# Side chains at the interface between a minibinder and a Fusobacterium Smr domain

The target is an Smr domain-containing protein from Fusobacterium, and the sequence used here may represent one domain of it.

Target sequence: MYNEIDLHNLDFKLALNIFKRKYNKALKRKDKREILIIHGYGANKLGHTPILATNLRVFLSKNKDKLSYRLSINPGVTYVTPIFKLD

Starting minibinder, 84 residues: QIIFEVTVEARELPDGIVRIDTRLNTGNRVILSGPAKQFAALSDAELDRKLRALAVPDLFIQLGVPVDLRFYRDGDRIRAEVLN

Folding the sequences together gives this model.
């Protein structure tokens, strides 16, 4: 079972703030389960890029000193293992 | 000019999950997982499309330069080759 965080259809700034709060809350509770981020992947019919997925991946990649992550064959989801607190 | 080399290690975990670890000679890696039955059901073309679509953008995010890959089956193993 995972700690699920549903961020799909949110703008990145709001999504990141929600993610950090829930991430740090899980870490404070010493909850060692993986966090399942639901962020979506594809561009909508208006040709928008997967901005949320891309920006979240950039953030996760930049924070590998504090967390690890793995991709899913479902491209709208990423698994995160919390290790240290995010600022 | 960077010459990329890639290795892939695919391992079945408990609960029927496959973990696919794609690693470049730069040390960069992408870890991807999913149900083993889902991977086994993919045609060769579907496997390549799905794995490429997930791994290549993530490697680009990590490296800042493009790395294009092709995934394929070699017997029971999943392998990759660099296209650029």
């Amino acid at each position: 079972m995972y700690n699920e965080i549903d961020l799909h259809n949110l703008d990145f700034k709001l999504a990141l703030n929600i993610f950090k709060r829930k991430y740090n809350k899980a870490l404070k509770r010493k909850d060692k389960r993986e966090i399942l981020i639901i962020h979506g992947y594809g561009a909508n019919k208006l040709g928008h890029t997967p901005i949320l997925a891309t920006n979240l991946r950039v953030f996760l990649s930049k924070n590998k000193d504090k967390l690890s992550y793995r991709l899913s064959i479902n491209p709208g989801v990423t698994y995160v293992t919390p290790i240290f607190k995010l600022d | 000019q960077i010459i990329f080399e890639v290795t892939v290690e695919a391992r079945e975990l408990p609960d029927g999950i496959v973990r696919i670890d794609t690693r470049l000679n730069t040390g960069n890696r992408v870890i991807l997982s999913g149900p083993a039955k889902q991977f086994a059901a993919l045609s060769d073309a579907e496997l390549d499309r799905k794995l490429r679509a997930l791994a290549v953008p993530d490697l680009f995010i990590q490296l800042g330069v493009p790395v294009d890959l092709r995934f394929y089956r070699d017997g029971d193993r999943i392998r990759a080759e660099v296209l650029n």

The site centers on a target strand running from Y69 to S72 and the following loop, which carries I73 and P75. A neighboring target helix contributes R57, V58 and S61. The starting binder pairs its third strand with the target through backbone hydrogen bonds and adds side-chain contacts from both of its helices.

All structures and binding changes described here are computed predictions, not laboratory measurements. Each variant makes one substitution in the running best, initially the starting design, and is compared with it.

## F39E

F39, in the binder's first helix, rests against target I73. Is replacing it with glutamate harmful or helpful to the complex?

Very harmful, according to the prediction, so the starting design stays. The variant cannot be placed on the target with confidence. A likely reason is that a charged group is costly to bury where a nonpolar ring fits.

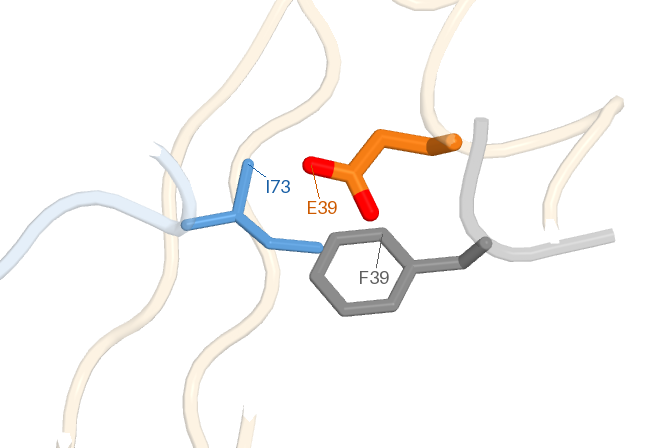
F39E beside target I73, with the old side chain in gray, the new one in orange and target residues in blue. Each close-up shows one of several predicted models, with close polar atoms joined by dashes; the text goes by what most predictions agree on, which may be fewer bonds.

## L32I

L32, on the binder's third strand, touches target L71 and I73. Does isoleucine here leave the target bound more firmly than the running best does?

Yes, more firmly in the model, and this variant becomes the running best. I32 touches only L71. Elsewhere, binder Q62 gains a hydrogen bond to target K64, while binder I61 loses contact with target R57. Isoleucine's β-branched side chain favors strand geometry and may steady the pairing edge.

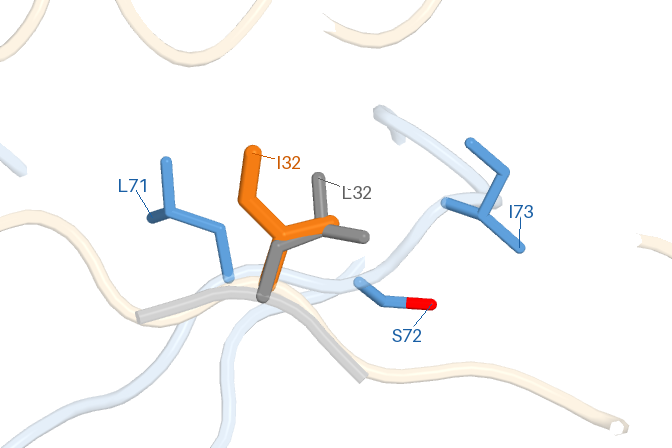
L32I with target L71, S72 and I73.

## I32W

The binder's new I32 lies against target L71. In which direction does tryptophan at this position push binding?

Steeply downward, the model predicts, and I32 stays. No reliable bound arrangement emerges. Tryptophan is hydrophobic too, but its double ring probably needs more room than a space suited to leucine or isoleucine offers.

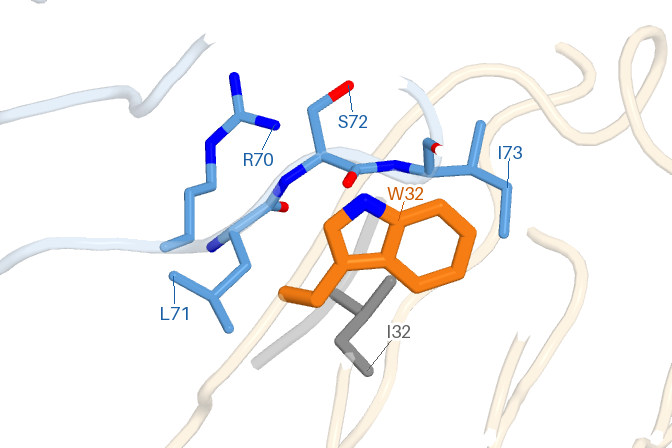
I32W laid onto the earlier design's pose, with target R70, L71, S72 and I73.

## L13R

L13, on the binder's first strand, has no lasting contact with the target. Does changing it to arginine do anything to binding at all?

Yes, it strengthens predicted binding, and R13 joins I32 in the running best. R13 makes no steady contact either. However, binder S33 gains a hydrogen bond to the backbone of target L71, and binder R19 now lies against target R70 despite their shared positive charge. The benefit appears indirect, perhaps a small adjustment in how the strands meet.

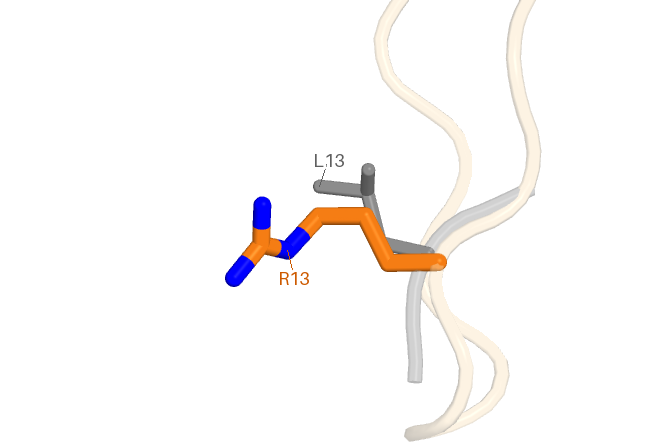
L13R, with no target residue close enough to be drawn.

## F39I

Binder F39 still leans on target I73. Is isoleucine in its place harmful or helpful to the complex?

Helpful, by prediction, and I39 is carried forward. It has no steady target contact, and binder Q38 also leaves I73, but binder I32 now reaches that residue. Taken with the glutamate result, this suggests that position 39 suits a nonpolar side chain, and that a smaller one lets the third strand settle against I73.

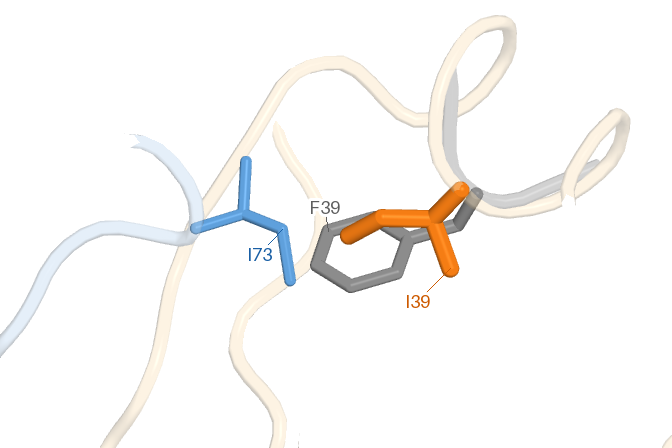
F39I with target I73.

## D58E

D58, in the binder's second helix, hydrogen-bonds to target Y69 and touches target R57, Y69 and L71. Does glutamate here hold the target more firmly?

No, less firmly in the model, so D58 stays. E58 keeps the hydrogen bond and the contacts with Y69 and L71 but loses R57, and binder I32 loses target L71. Since the charge is unchanged, the extra length probably disturbs the fit.

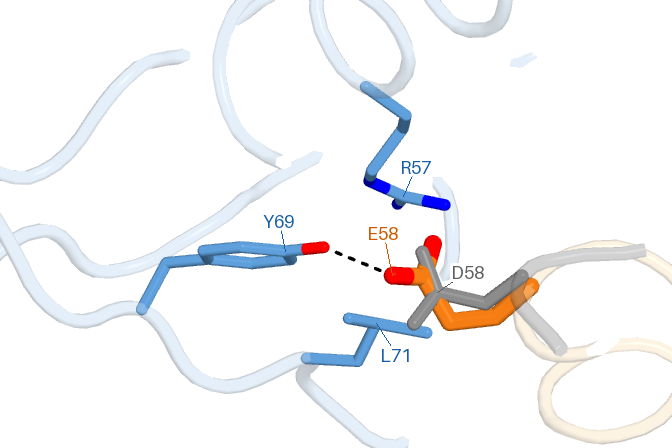
D58E with target R57, Y69 and L71.

## V56I

V56 sits in the binder's second helix without consistently touching the target. Which way does isoleucine push binding?

Nowhere; predicted binding stays about level, and the running best is unchanged. I56 likewise makes no steady contact, which may explain why the extra carbon is tolerated. Binder Q38 gains a hydrogen bond to target N74, with no evident benefit.

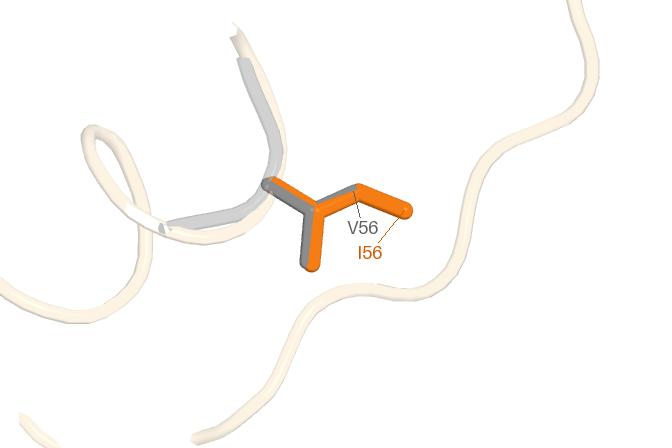
V56I, with no target residue near enough to be shown.

## K50W

K50, also in the binder's second helix, lies against target I73. Does tryptophan here affect binding at all?

Yes, it greatly weakens modelled binding, and K50 is retained. W50 contacts target P75 instead, and binder I32 also loses I73. Lysine's slender, flexible chain seems to help enclose I73 in a way the bulky ring cannot.

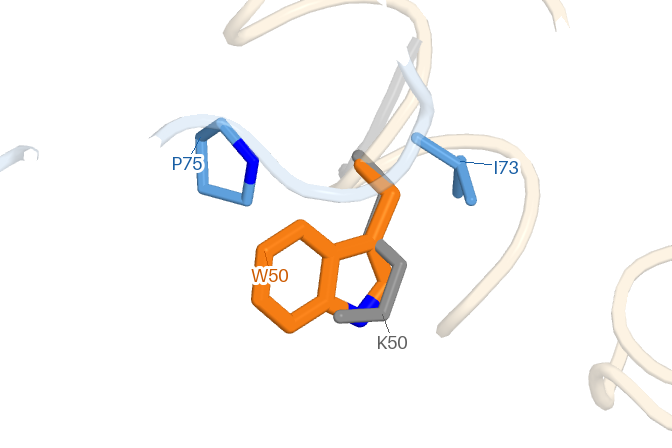
K50W with target I73 and P75.

## R19E

R19, on the binder's second strand, touches target R70, bringing like charges together. Is a switch to glutamate harmful or helpful?

Neither; the prediction is roughly neutral, and R19 stays. E19 only grazes R70, while binder R13 now lies close to that arginine. One repulsion may simply replace another, with no steady salt bridge gained.

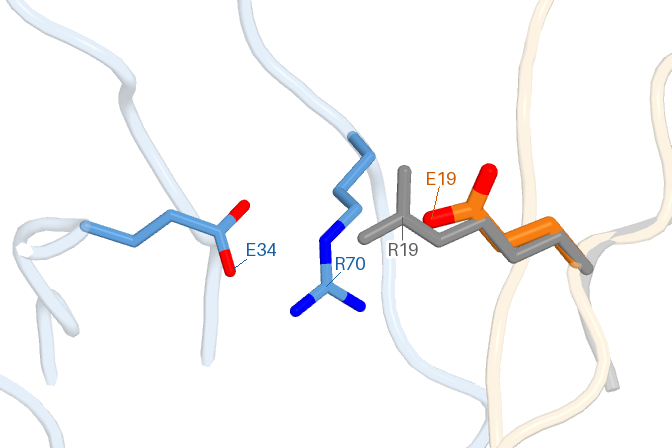
R19E with target E34 and R70.

## L54Q

L54, in the binder's second helix, nestles against target I73 and P75. Does glutamine leave the target more firmly bound than the running best does?

No, the computed hold is weaker, and leucine remains. Q54 keeps P75 and forms hydrogen bonds to target R57 and the backbone of target S72, a residue that binder I32 now touches too. However, Q54 loses I73. The new polar bonds apparently fail to repay the loss of nonpolar packing.

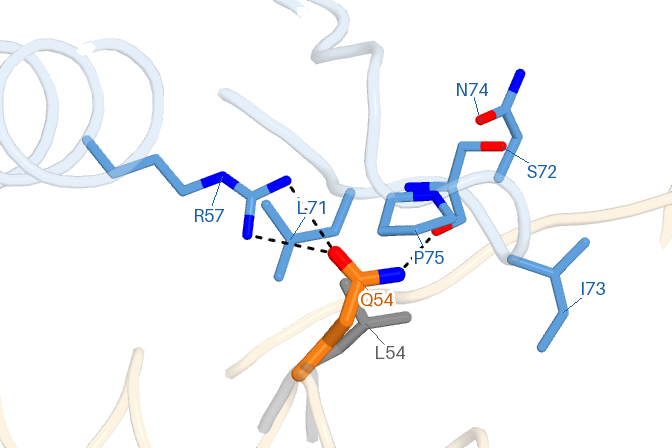
L54Q with target R57, S72, I73, P75 and their neighbors.

## Q62M

In the running best, Q62 of the binder's second helix only brushes target S61, K64 and Y69. In which direction does methionine move binding?

Downward in the prediction, so Q62 is kept. M62 brushes the same residues, and the contacts do not explain the decline.

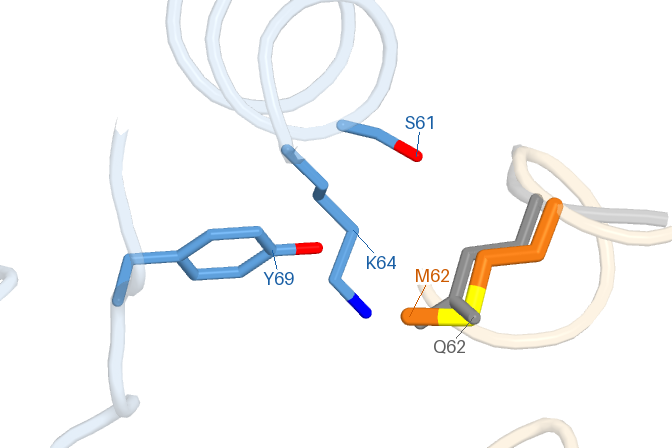
Q62M with target S61, K64 and Y69.

## P35V

P35, on the binder's third strand, makes only glancing contact with target I73. Does valine here make any difference to binding?

Yes, predicted binding falls sharply, and P35 stays. The model finds no convincing placement for the variant. So faint a contact hardly explains the loss, but proline restricts the backbone and may set the shape where the strand leads into the first helix.

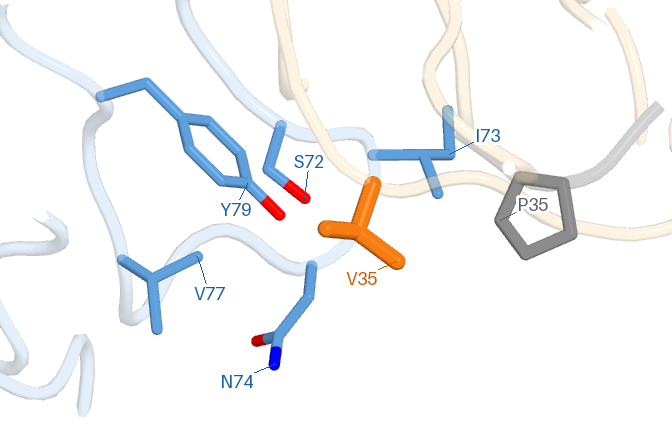
P35V laid onto the earlier design's pose, with target S72, I73, N74, V77 and Y79.

## L54T

Binder L54 covers target I73 and P75. Does threonine in its place harm or help the complex?

It harms the modelled complex severely and is not carried forward. T54 touches target L71 instead, and binder L51 picks up I73. Binder R19 parts from target R70, and binder V30 from L71. As with glutamine, a more polar side chain seems a poor replacement for leucine, and threonine's short, branched shape may also suit the helix badly.

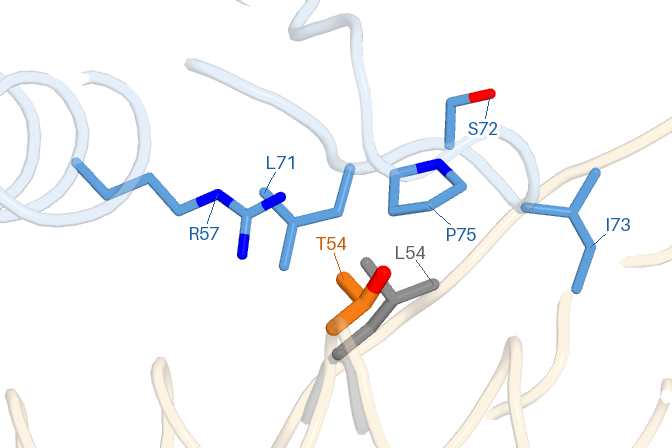
L54T with target R57, L71, S72, I73 and P75.

## D58N

Binder D58 contacts target R57 and L71 and hydrogen-bonds to target Y69. Is the target held more firmly with asparagine, which is similar in size but uncharged?

No, it is predicted to be held less firmly, and D58 remains. N58 preserves the hydrogen bond and the L71 contact but no longer packs against R57 or Y69, and binder I32 loses L71. Together with D58E, this suggests that both negative charge and short reach matter beside R57.

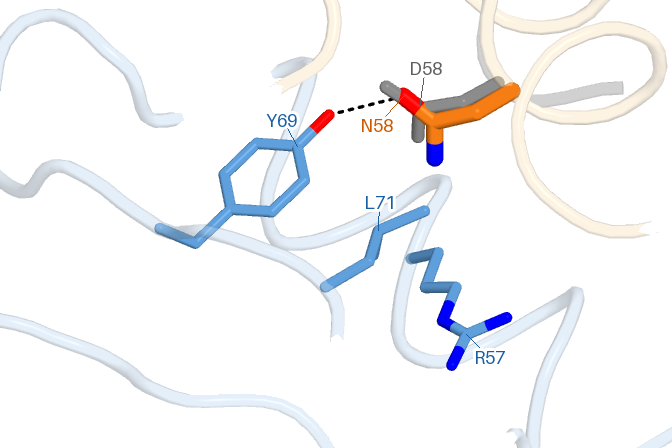
D58N with target R57, Y69 and L71.

## I31F

I31, on the binder's third strand, lies along target R70 and shares a backbone hydrogen bond with target L71. Where does phenylalanine send binding?

Downward, as computed, so the running best stands. F31 keeps both interactions, leaving no clear explanation in the contacts. Losing a β-branched residue may make the strand less stable.

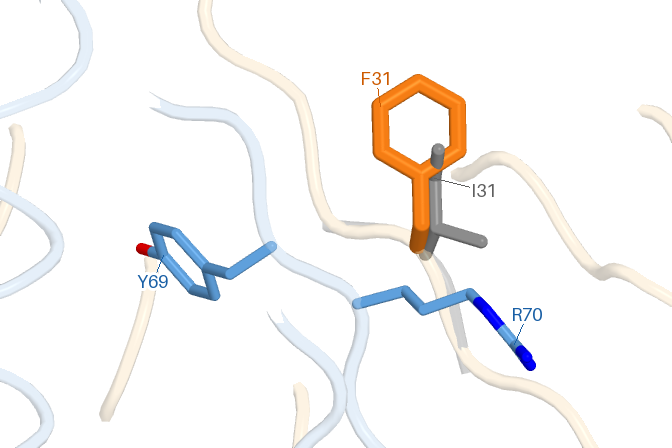
I31F with target Y69 and R70.

## S33I

S33, on the binder's third strand, pairs backbone to backbone with target L71 and I73. Its side chain hydrogen-bonds to target R70 and the L71 backbone. Does isoleucine here change binding at all?

Yes, it drastically weakens predicted binding, and S33 is retained. No trustworthy complex emerges. Isoleucine lacks serine's hydroxyl group, and its bulk probably crowds the paired strands as well.

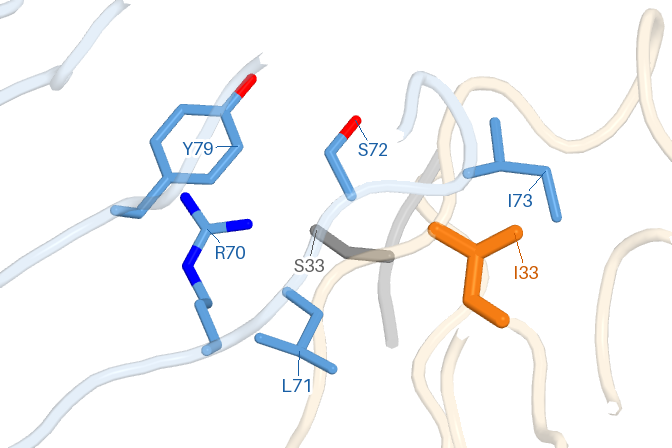
S33I laid onto the earlier design's pose, with target R70, L71, S72, I73 and Y79.

## I31Q

Binder I31 touches target R70 and pairs with the backbone of target L71. Is glutamine here harmful or helpful?

Harmful in the model, so I31 stays. Q31 preserves both interactions, and again the contacts offer no explanation. Neither glutamine nor phenylalanine is β-branched, which fits the idea that isoleucine supports the strand's shape.

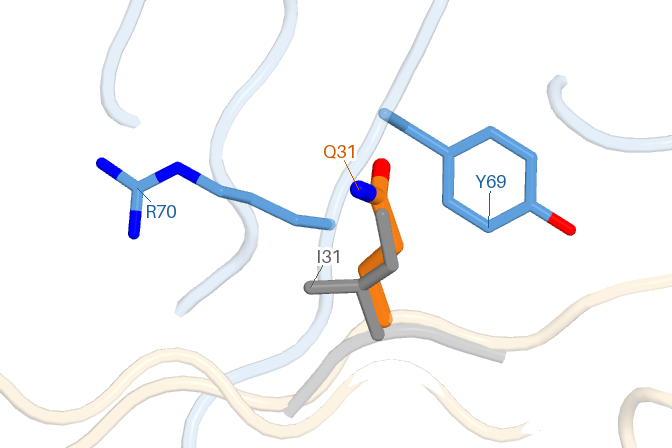
I31Q with target Y69 and R70.

## R19I

Binder R19 still sits against the like-charged target R70. Does uncharged isoleucine give a firmer hold than the running best has?

No, the predicted hold is about as firm, and R19 remains. I19 scarcely reaches R70, while binder R13 comes near it and binder S33 gains packing against it. Binder I32 and L54 both lose target I73. With glutamate also making little difference, position 19 appears tolerant.

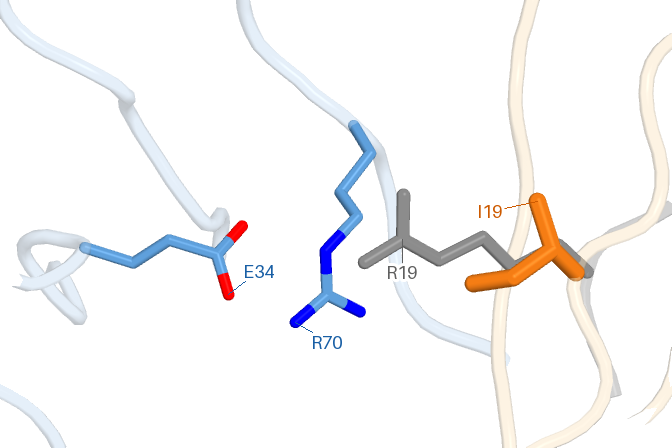
R19I with target E34 and R70.

## The overall best: L32I, L13R and F39I

The best design in the series carries L32I, L13R and F39I. Its predicted binding is far better than that of the starting design, and its interface is modelled with confidence.

Final sequence: QIIFEVTVEARERPDGIVRIDTRLNTGNRVIISGPAKQIAALSDAELDRKLRALAVPDLFIQLGVPVDLRFYRDGDRIRAEVLN

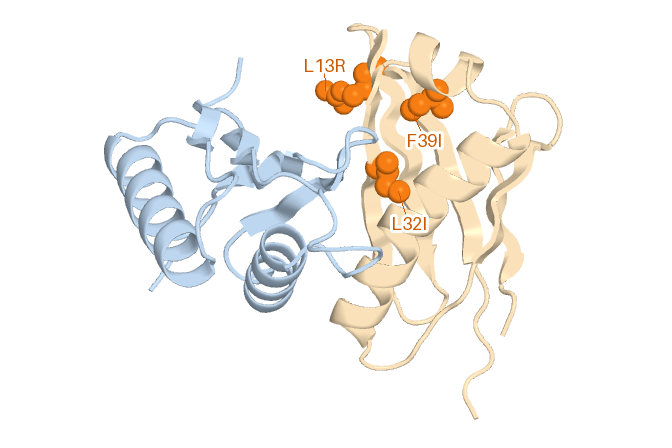
The whole final complex, with the target in pale blue, the binder in pale orange and the side chains that differ from the start as orange spheres.

## What this target wants from a binder

The predictions favor a binder strand that pairs with the backbone of target L71 and I73. On that strand, they prefer isoleucine at 31 and 32 and a small, hydrogen-bonding serine at 33, with proline retained at 35. Binder V30 adds nonpolar contact with target L71.

In the binder's second helix, they favor a slender lysine at 50 against target I73, a nonpolar leucine at 54 against target I73 and P75, and a short, negative aspartate at 58 beside target R57 and Y69. Binder I61 meets target R57 and V58, although it is never varied. Beyond the main contacts, the preferred binder residues are arginine over leucine at 13, isoleucine over phenylalanine at 39 and glutamine over methionine at 62. Positions 19 and 56 tolerate the substitutions tried.

The predictions argue against tryptophan at binder positions 32 and 50, a bulky nonpolar residue at 33, negative charge at 39, polar replacements at 54, and a longer or uncharged side chain at 58. Overall, they favor keeping the strands paired and target L71 and I73 snugly covered, since added hydrogen bonds do not reliably make up for lost packing.